# Mutating a nanobody against bacterial malate dehydrogenase

The target is bacterial malate dehydrogenase: MAKKKQKSVELKNQNITFSLENRDFEVIRFYPSKMTLDVMIFEDNIKQGIQEFPFAHLPRNIKKLVNPN

The starting nanobody, numbered sequentially rather than by an antibody scheme: QWQLVESGGGLVQAGGSLRLSCTASGFTISSYVVGWYRQTAGNEREWVAFIDRDGDTYYADSVKGRFTISRDNAKNTVYLQMNSLKPEDTAVYYCATDVPRSSLSFRFDIYWGQGTPVTVSS

All structures and effects on binding here are computational predictions, not measurements.

## D52A+R53N+F108H

In silico, the affinity of D52A+R53N+F108H falls far below that of the starting design, our running best. The mutations remove binder D52's salt bridge to target K63, alter a glancing contact with target H57, and put a more polar ring where binder F108 lies against target P54 and H57. No reliable pose emerges, and the three effects cannot be separated.

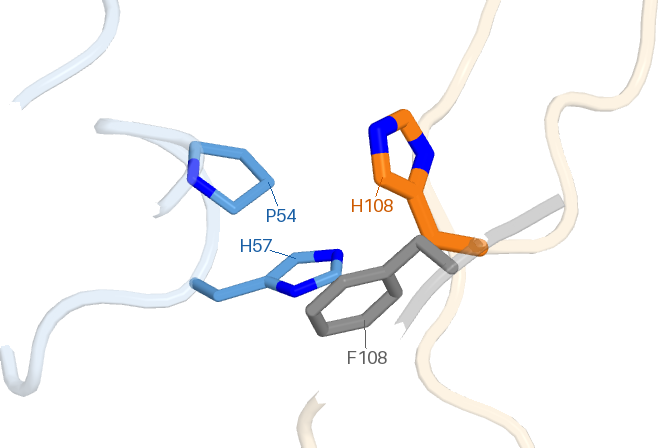
F108H beside target P54 and H57, with the old side chain gray, the new one orange and target residues blue. The close-ups each come from a single predicted structure, whose polar contacts are dashed; the description keeps to bonds found in a majority of the models.

## D98P

For the binder in complex with the target, D98P is predicted to be a strongly affinity-reducing change. The aspartate, in CDR3, rests against target H57, whereas the proline candidate cannot be placed with confidence. In this loop as it stands, losing the carboxylate or restricting the backbone may be costly.

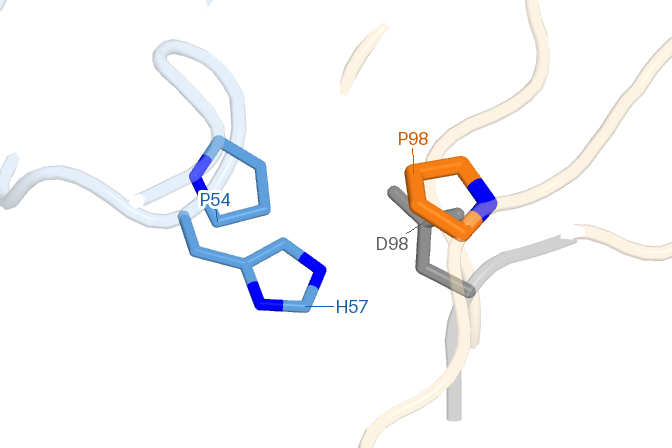
D98P with target P54 and H57.

## D98T+F108H

If D98T+F108H is applied to the binder, binding is expected to drop sharply. Both original side chains touch target H57, so the pair may disturb one patch from two sides, though there is no dependable pose to confirm it.

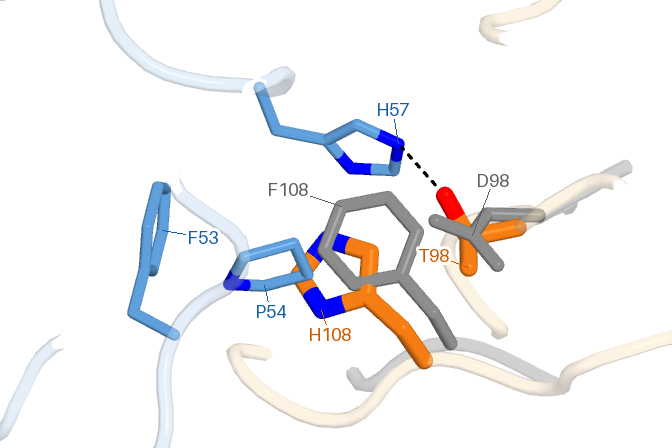
F108H and D98T near target F53, P54 and H57.

## S105R+F106N+R107I

The computed affinity of S105R+F106N+R107I declines relative to the running best. Binder S105 and R107 hydrogen-bond to target E21 and Q51 respectively, while F106 between them nestles among target R23, F25, I41 and Q51. The new contacts are uncertain, but a small amide seems a poor substitute for that ring, and an isoleucine side chain cannot hydrogen-bond.

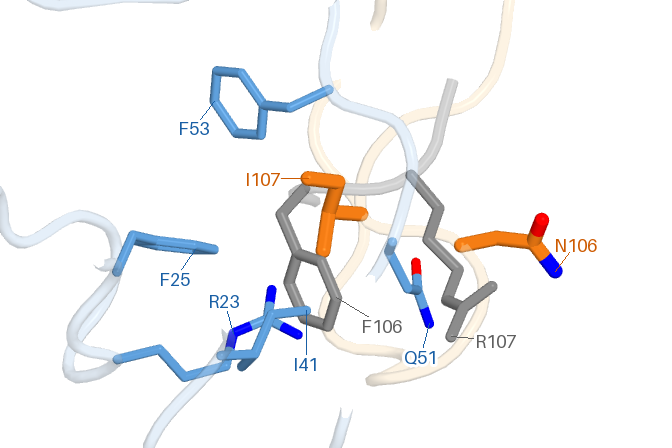
R107I and F106N with target R23, F25, I41, Q51 and F53.

## D98N

In the modelled complex, D98N is an affinity-reducing change. Asparagine keeps roughly the shape of aspartate without its charge, which suggests that the charge helps beside target H57 in the starting loop. The candidate's position is too uncertain to say more.

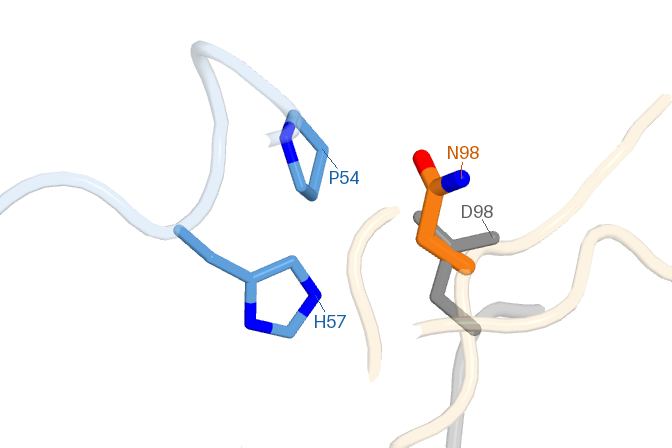
D98N beside target P54 and H57.

## V33Y+D56N+F106G

With V33Y+D56N+F106G, binding is predicted to go down steeply. Tyrosine adds bulk where binder V33 in CDR1 meets target A56 and H57, asparagine neutralizes the partner of target R60, and glycine strips away the binder's ring at 106. Any of these could explain why no convincing complex forms.

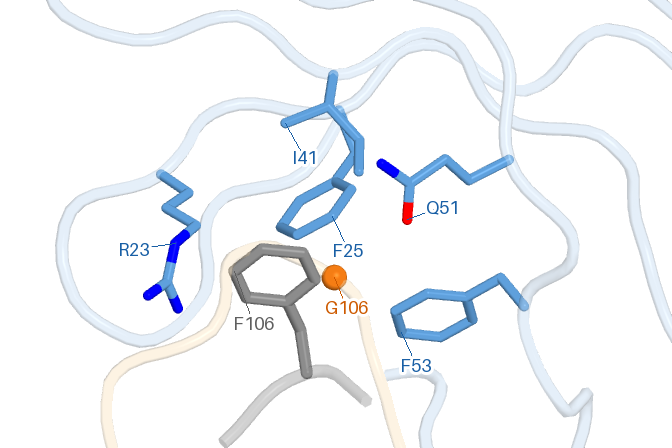
F106G with target R23, F25, I41, Q51 and F53.

## Y58G+D98P+F108V

In silico, Y58G+D98P+F108V has much lower affinity than the running best. Binder Y58 leans on target F55, and binder D98 and F108 together cover target P54 and H57. Removing two aromatic rings plausibly costs buried surface, but no trustworthy pose separates that from the proline's effect.

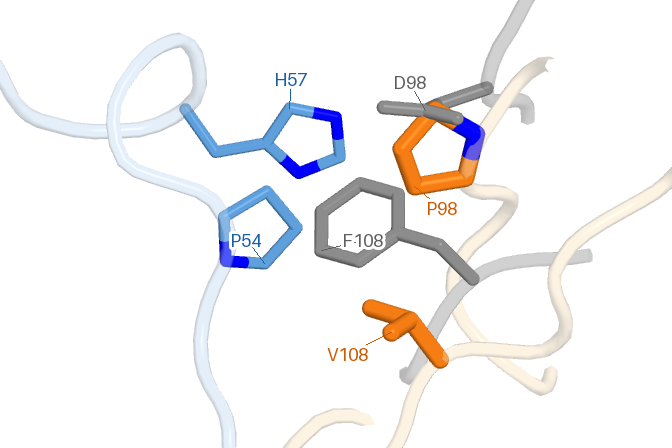
F108V and D98P next to target P54 and H57.

## R53N+D56Y+F106E

For the complex, R53N+D56Y+F106E is predicted to reduce affinity. Binder R53 only grazes target H57, so the likelier costs are losing the acid paired with target R60 and bringing a charge to the nonpolar target F25 and I41. Where the new side chains settle is unresolved.

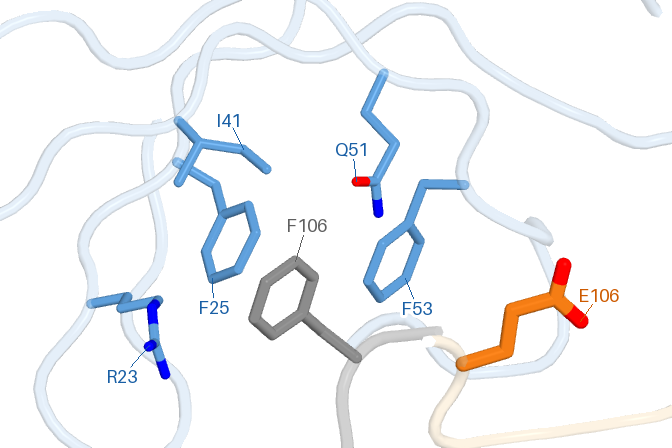
F106E, with the candidate laid onto the earlier pose, near target R23, F25, I41, Q51 and F53.

## F50Y+F106L+F108P

If the binder takes F50Y+F106L+F108P, predicted binding falls a long way. Binder F50 in CDR2 sits against target M35, F55 and A56, a nonpolar patch that may not welcome a hydroxyl. Both contacting CDR3 rings disappear too, and the candidate finds no well-defined placement.

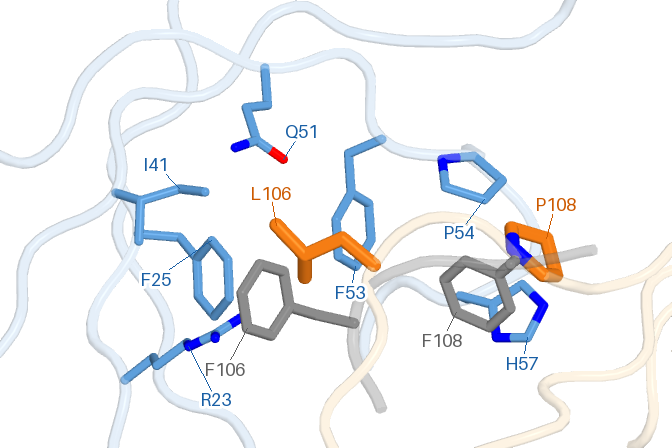
F106L and F108P with target R23, F25, I41, Q51, F53, P54 and H57.

## P100R

In silico, the affinity of P100R improves over the running best. The proline has no persistent target contact, whereas arginine forms a salt bridge with target E21. Binder F106 also gains packing against target L20 and E21, while binder S105 and R107 lose their hydrogen bonds to target E21 and Q51. The charge pair and extra packing apparently outweigh those losses, and P100R is carried forward.

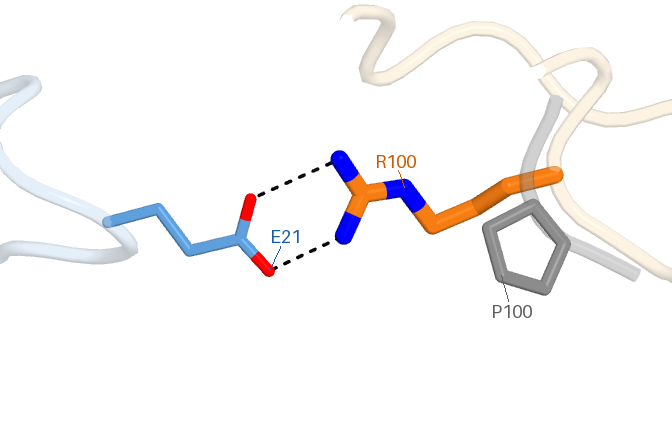
P100R with target E21.

## D98P+L104E+I110Y

For the binder on its target, D98P+L104E+I110Y is predicted to enhance affinity. Binder position 98 trades its packing and hydrogen bond with target H57 for packing on target P54. Two previously unengaged binder positions come into play: E104 makes a backbone hydrogen bond with target R23, and Y110 brushes target T36 and P54.

Elsewhere, binder W47 gains a main-chain hydrogen bond with target S33 and binder F108 reaches target F53, although binder D52 loses packing against target K63. All three mutations are kept. Since D98P alone fares badly in the starting design, its effect seems to depend on the surrounding loop.

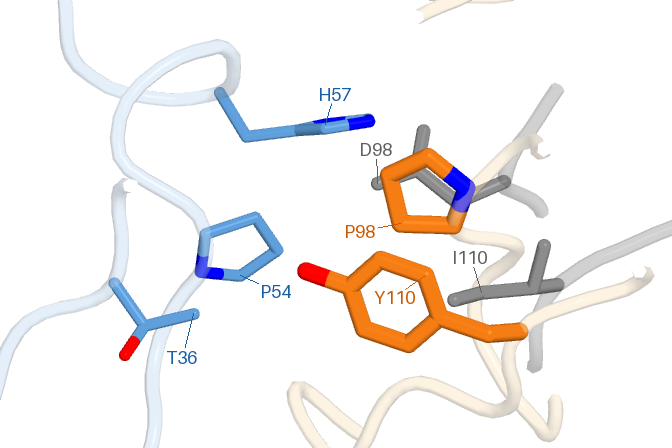
D98P and I110Y with target T36, P54 and H57.

## V33I+F50Q+S105W

If V33I+F50Q+S105W is applied, binding is expected to weaken greatly. The nanobody shifts: its residues 33 and 50 leave the patch around target A56 for target G49, I50 and Q51, and its residue 105 moves from the edge of target R23 onto target H57. Binder D54 loses a salt bridge to target R60, and binder Y58 and E104 let go of target K63 and R23. The new contacts appear to be poor compensation for the original arrangement.

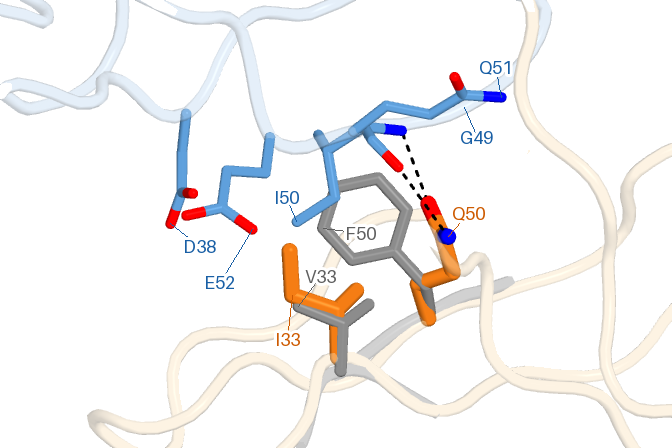
F50Q and V33I, with the old binder laid onto the new pose, near target D38, G49, I50, Q51 and E52.

## D56E+R107T

The computed affinity of D56E+R107T rises above the running best. Binder E56 keeps the salt bridge to target R60 and, being one methylene longer, also packs against it. Binder position 107 only skims target Q51 before and after. The longer acid is a plausible explanation, but neither mutation is tested alone, and both are carried forward.

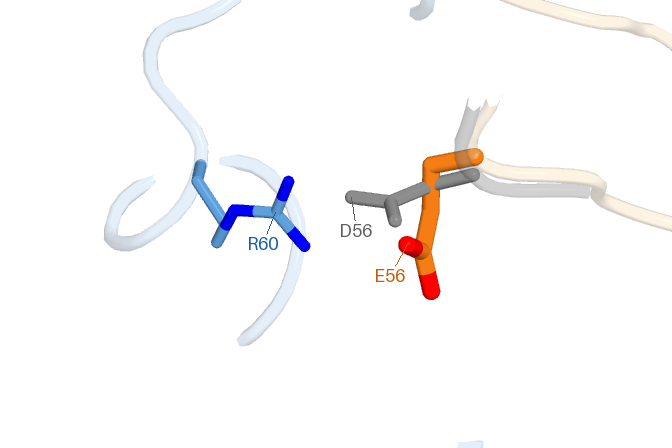
D56E with target R60.

## R53K+P98D+R100L

In the modelled complex, R53K+P98D+R100L reduces affinity severely. Leucine cannot keep the salt bridge to target E21 and merely grazes target H57, binder K53 has no lasting contact, and binder D52 switches from target K63 to R60. The restored binder D98 hydrogen-bonds to target H57, and binder S103 and S105 pick up contacts, yet these apparently cannot offset the disrupted charge pairs.

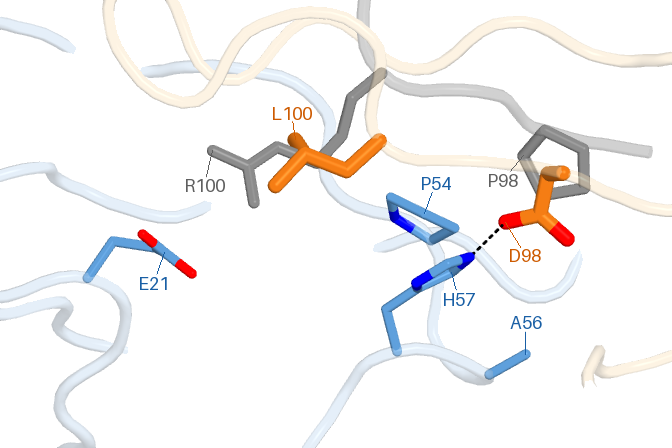
P98D and R100L with target E21, P54, A56 and H57.

## D52A+F106P

With D52A+F106P, binding is predicted to fall sharply. Alanine cannot pair with target K63. Proline removes the ring lying against target L20, E21, R23 and F25, and might also upset this position's backbone hydrogen bond with target Q51. The candidate has no credible pose to show which matters more.

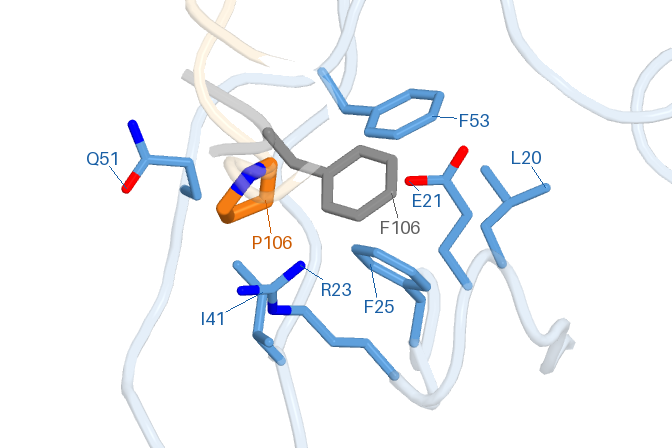
F106P with target L20, E21, R23, F25, I41, Q51 and F53.

## F108L

In silico, F108L drops far below the running best in affinity. The binder's phenylalanine spans target F53, P54 and H57, and with leucine the complex is no longer reliably placed. This single mutation keeps the side chain hydrophobic, so the patch probably needs the size and flat face of the ring.

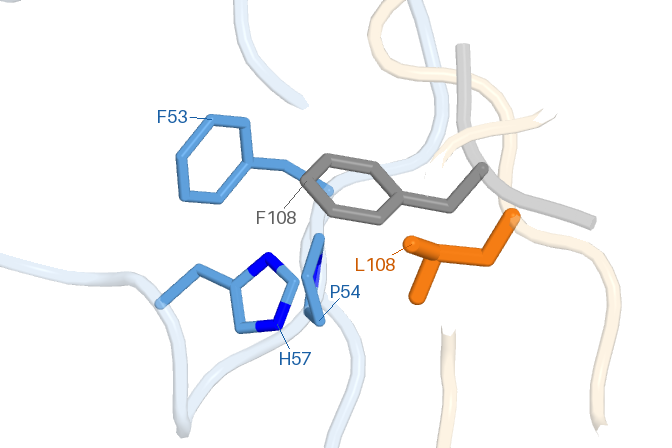
F108L beside target F53, P54 and H57.

## R53H+E104D

For the complex, R53H+E104D is predicted to be affinity-reducing. Binder position 53 loses its faint touch on target H57, but binder D104 keeps the backbone hydrogen bond with target R23, and binder P98 gains one with target H57. The contacts do not readily explain the decline.

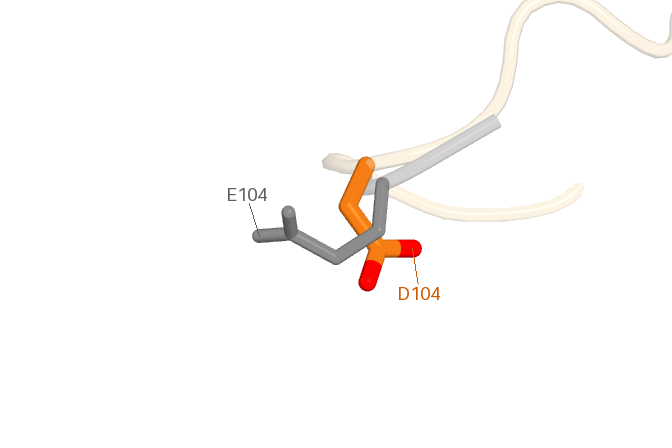
E104D, with no target residue close enough to be drawn.

## Y58K

If Y58K is applied to the binder, binding is expected to go up. The tyrosine lies against target F55 and K63. Lysine keeps the former contact, adds target M35 and hydrogen-bonds to the backbone of target N69, while binder T107 gains a hydrogen bond to target Q51. Lysine may suit this spot because its hydrocarbon stem can pack while its amine reaches a polar partner. Y58K joins the running best.

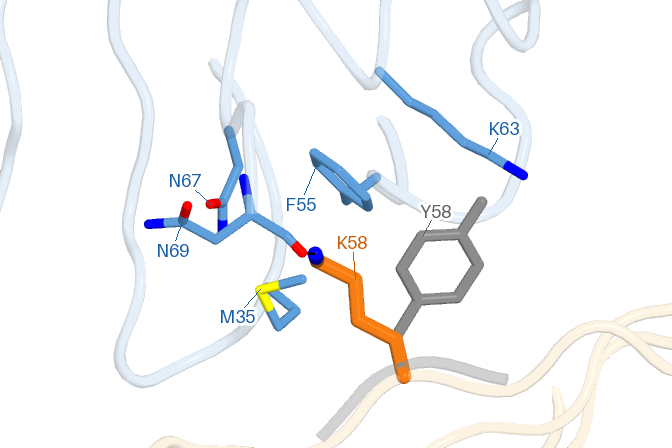
Y58K with target M35, F55, K63, N67 and N69.

## V33K+F50K+K58M

The computed affinity of V33K+F50K+K58M is far lower than the running best's. Lysines replace the nonpolar side chains covering target F55, A56 and H57, while methionine lacks an amine to offer target N69. Burying two charges is a likely penalty, though the pose is too uncertain to show it.

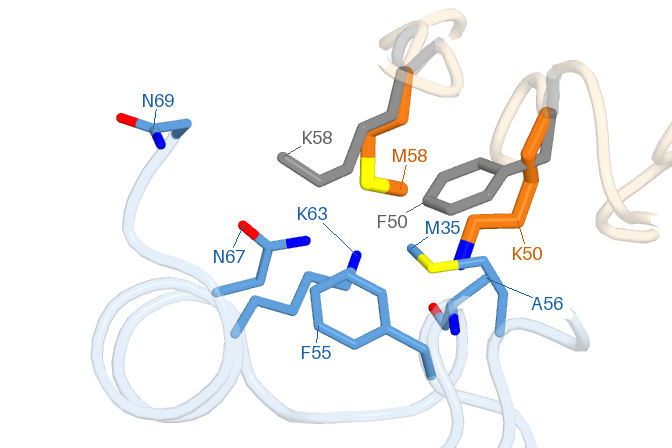
K58M and F50K, with the candidate laid onto the earlier pose, near target M35, F55, A56, K63, N67 and N69.

## D56E+Y58K+D98P+P100R+L104E+R107T+I110Y

The overall best design carries these mutations, has a confidently modelled interface, and is predicted to bind far better than the start.

Its sequence: QWQLVESGGGLVQAGGSLRLSCTASGFTISSYVVGWYRQTAGNEREWVAFIDRDGETKYADSVKGRFTISRDNAKNTVYLQMNSLKPEDTAVYYCATPVRRSSESFTFDYYWGQGTPVTVSS

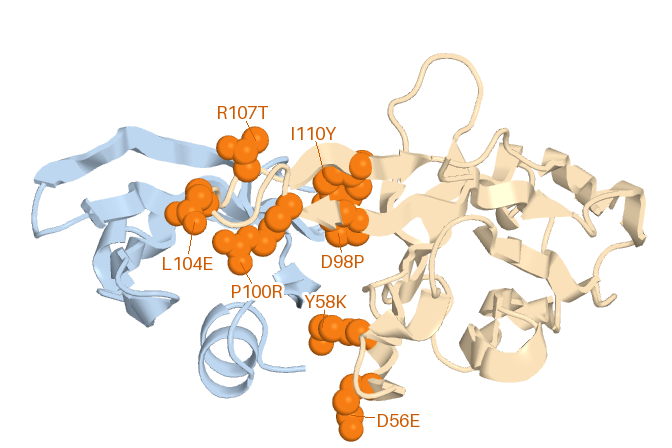
The whole final complex, with the target pale blue, the binder pale orange and side chains that differ from the start as orange spheres.

## What this target wants from a binder

The predictions favor two phenylalanines in CDR3: binder F108 over target F53, P54 and H57, and binder F106 against target L20, E21, R23 and F25. The evidence is cleanest for F108, where even leucine falls well short. Every candidate replacing F106 also loses ground, but always with other mutations present.

They also favor keeping nonpolar binder V33 and F50 on the helical patch at target F55, A56 and H57, although neither is varied alone. The binder's framework W47, never mutated, engages target S33, K34 and M35.

Around this packing, the favored design pairs charges: binder R100 with target E21, binder D52 with target K63, and binder E56 with target R60. Lysine at binder 58 combines packing with a hydrogen bond to target N69. Only P100R and Y58K show their predicted benefit in isolation. Binder E56 and T107 arrive together, as do P98, E104 and Y110, and the proline is favored only in the remodelled loop.

The predictions argue against removing the CDR3 rings, putting polar or charged groups on the nonpolar patch, and giving up the salt bridges, even when new contacts appear elsewhere.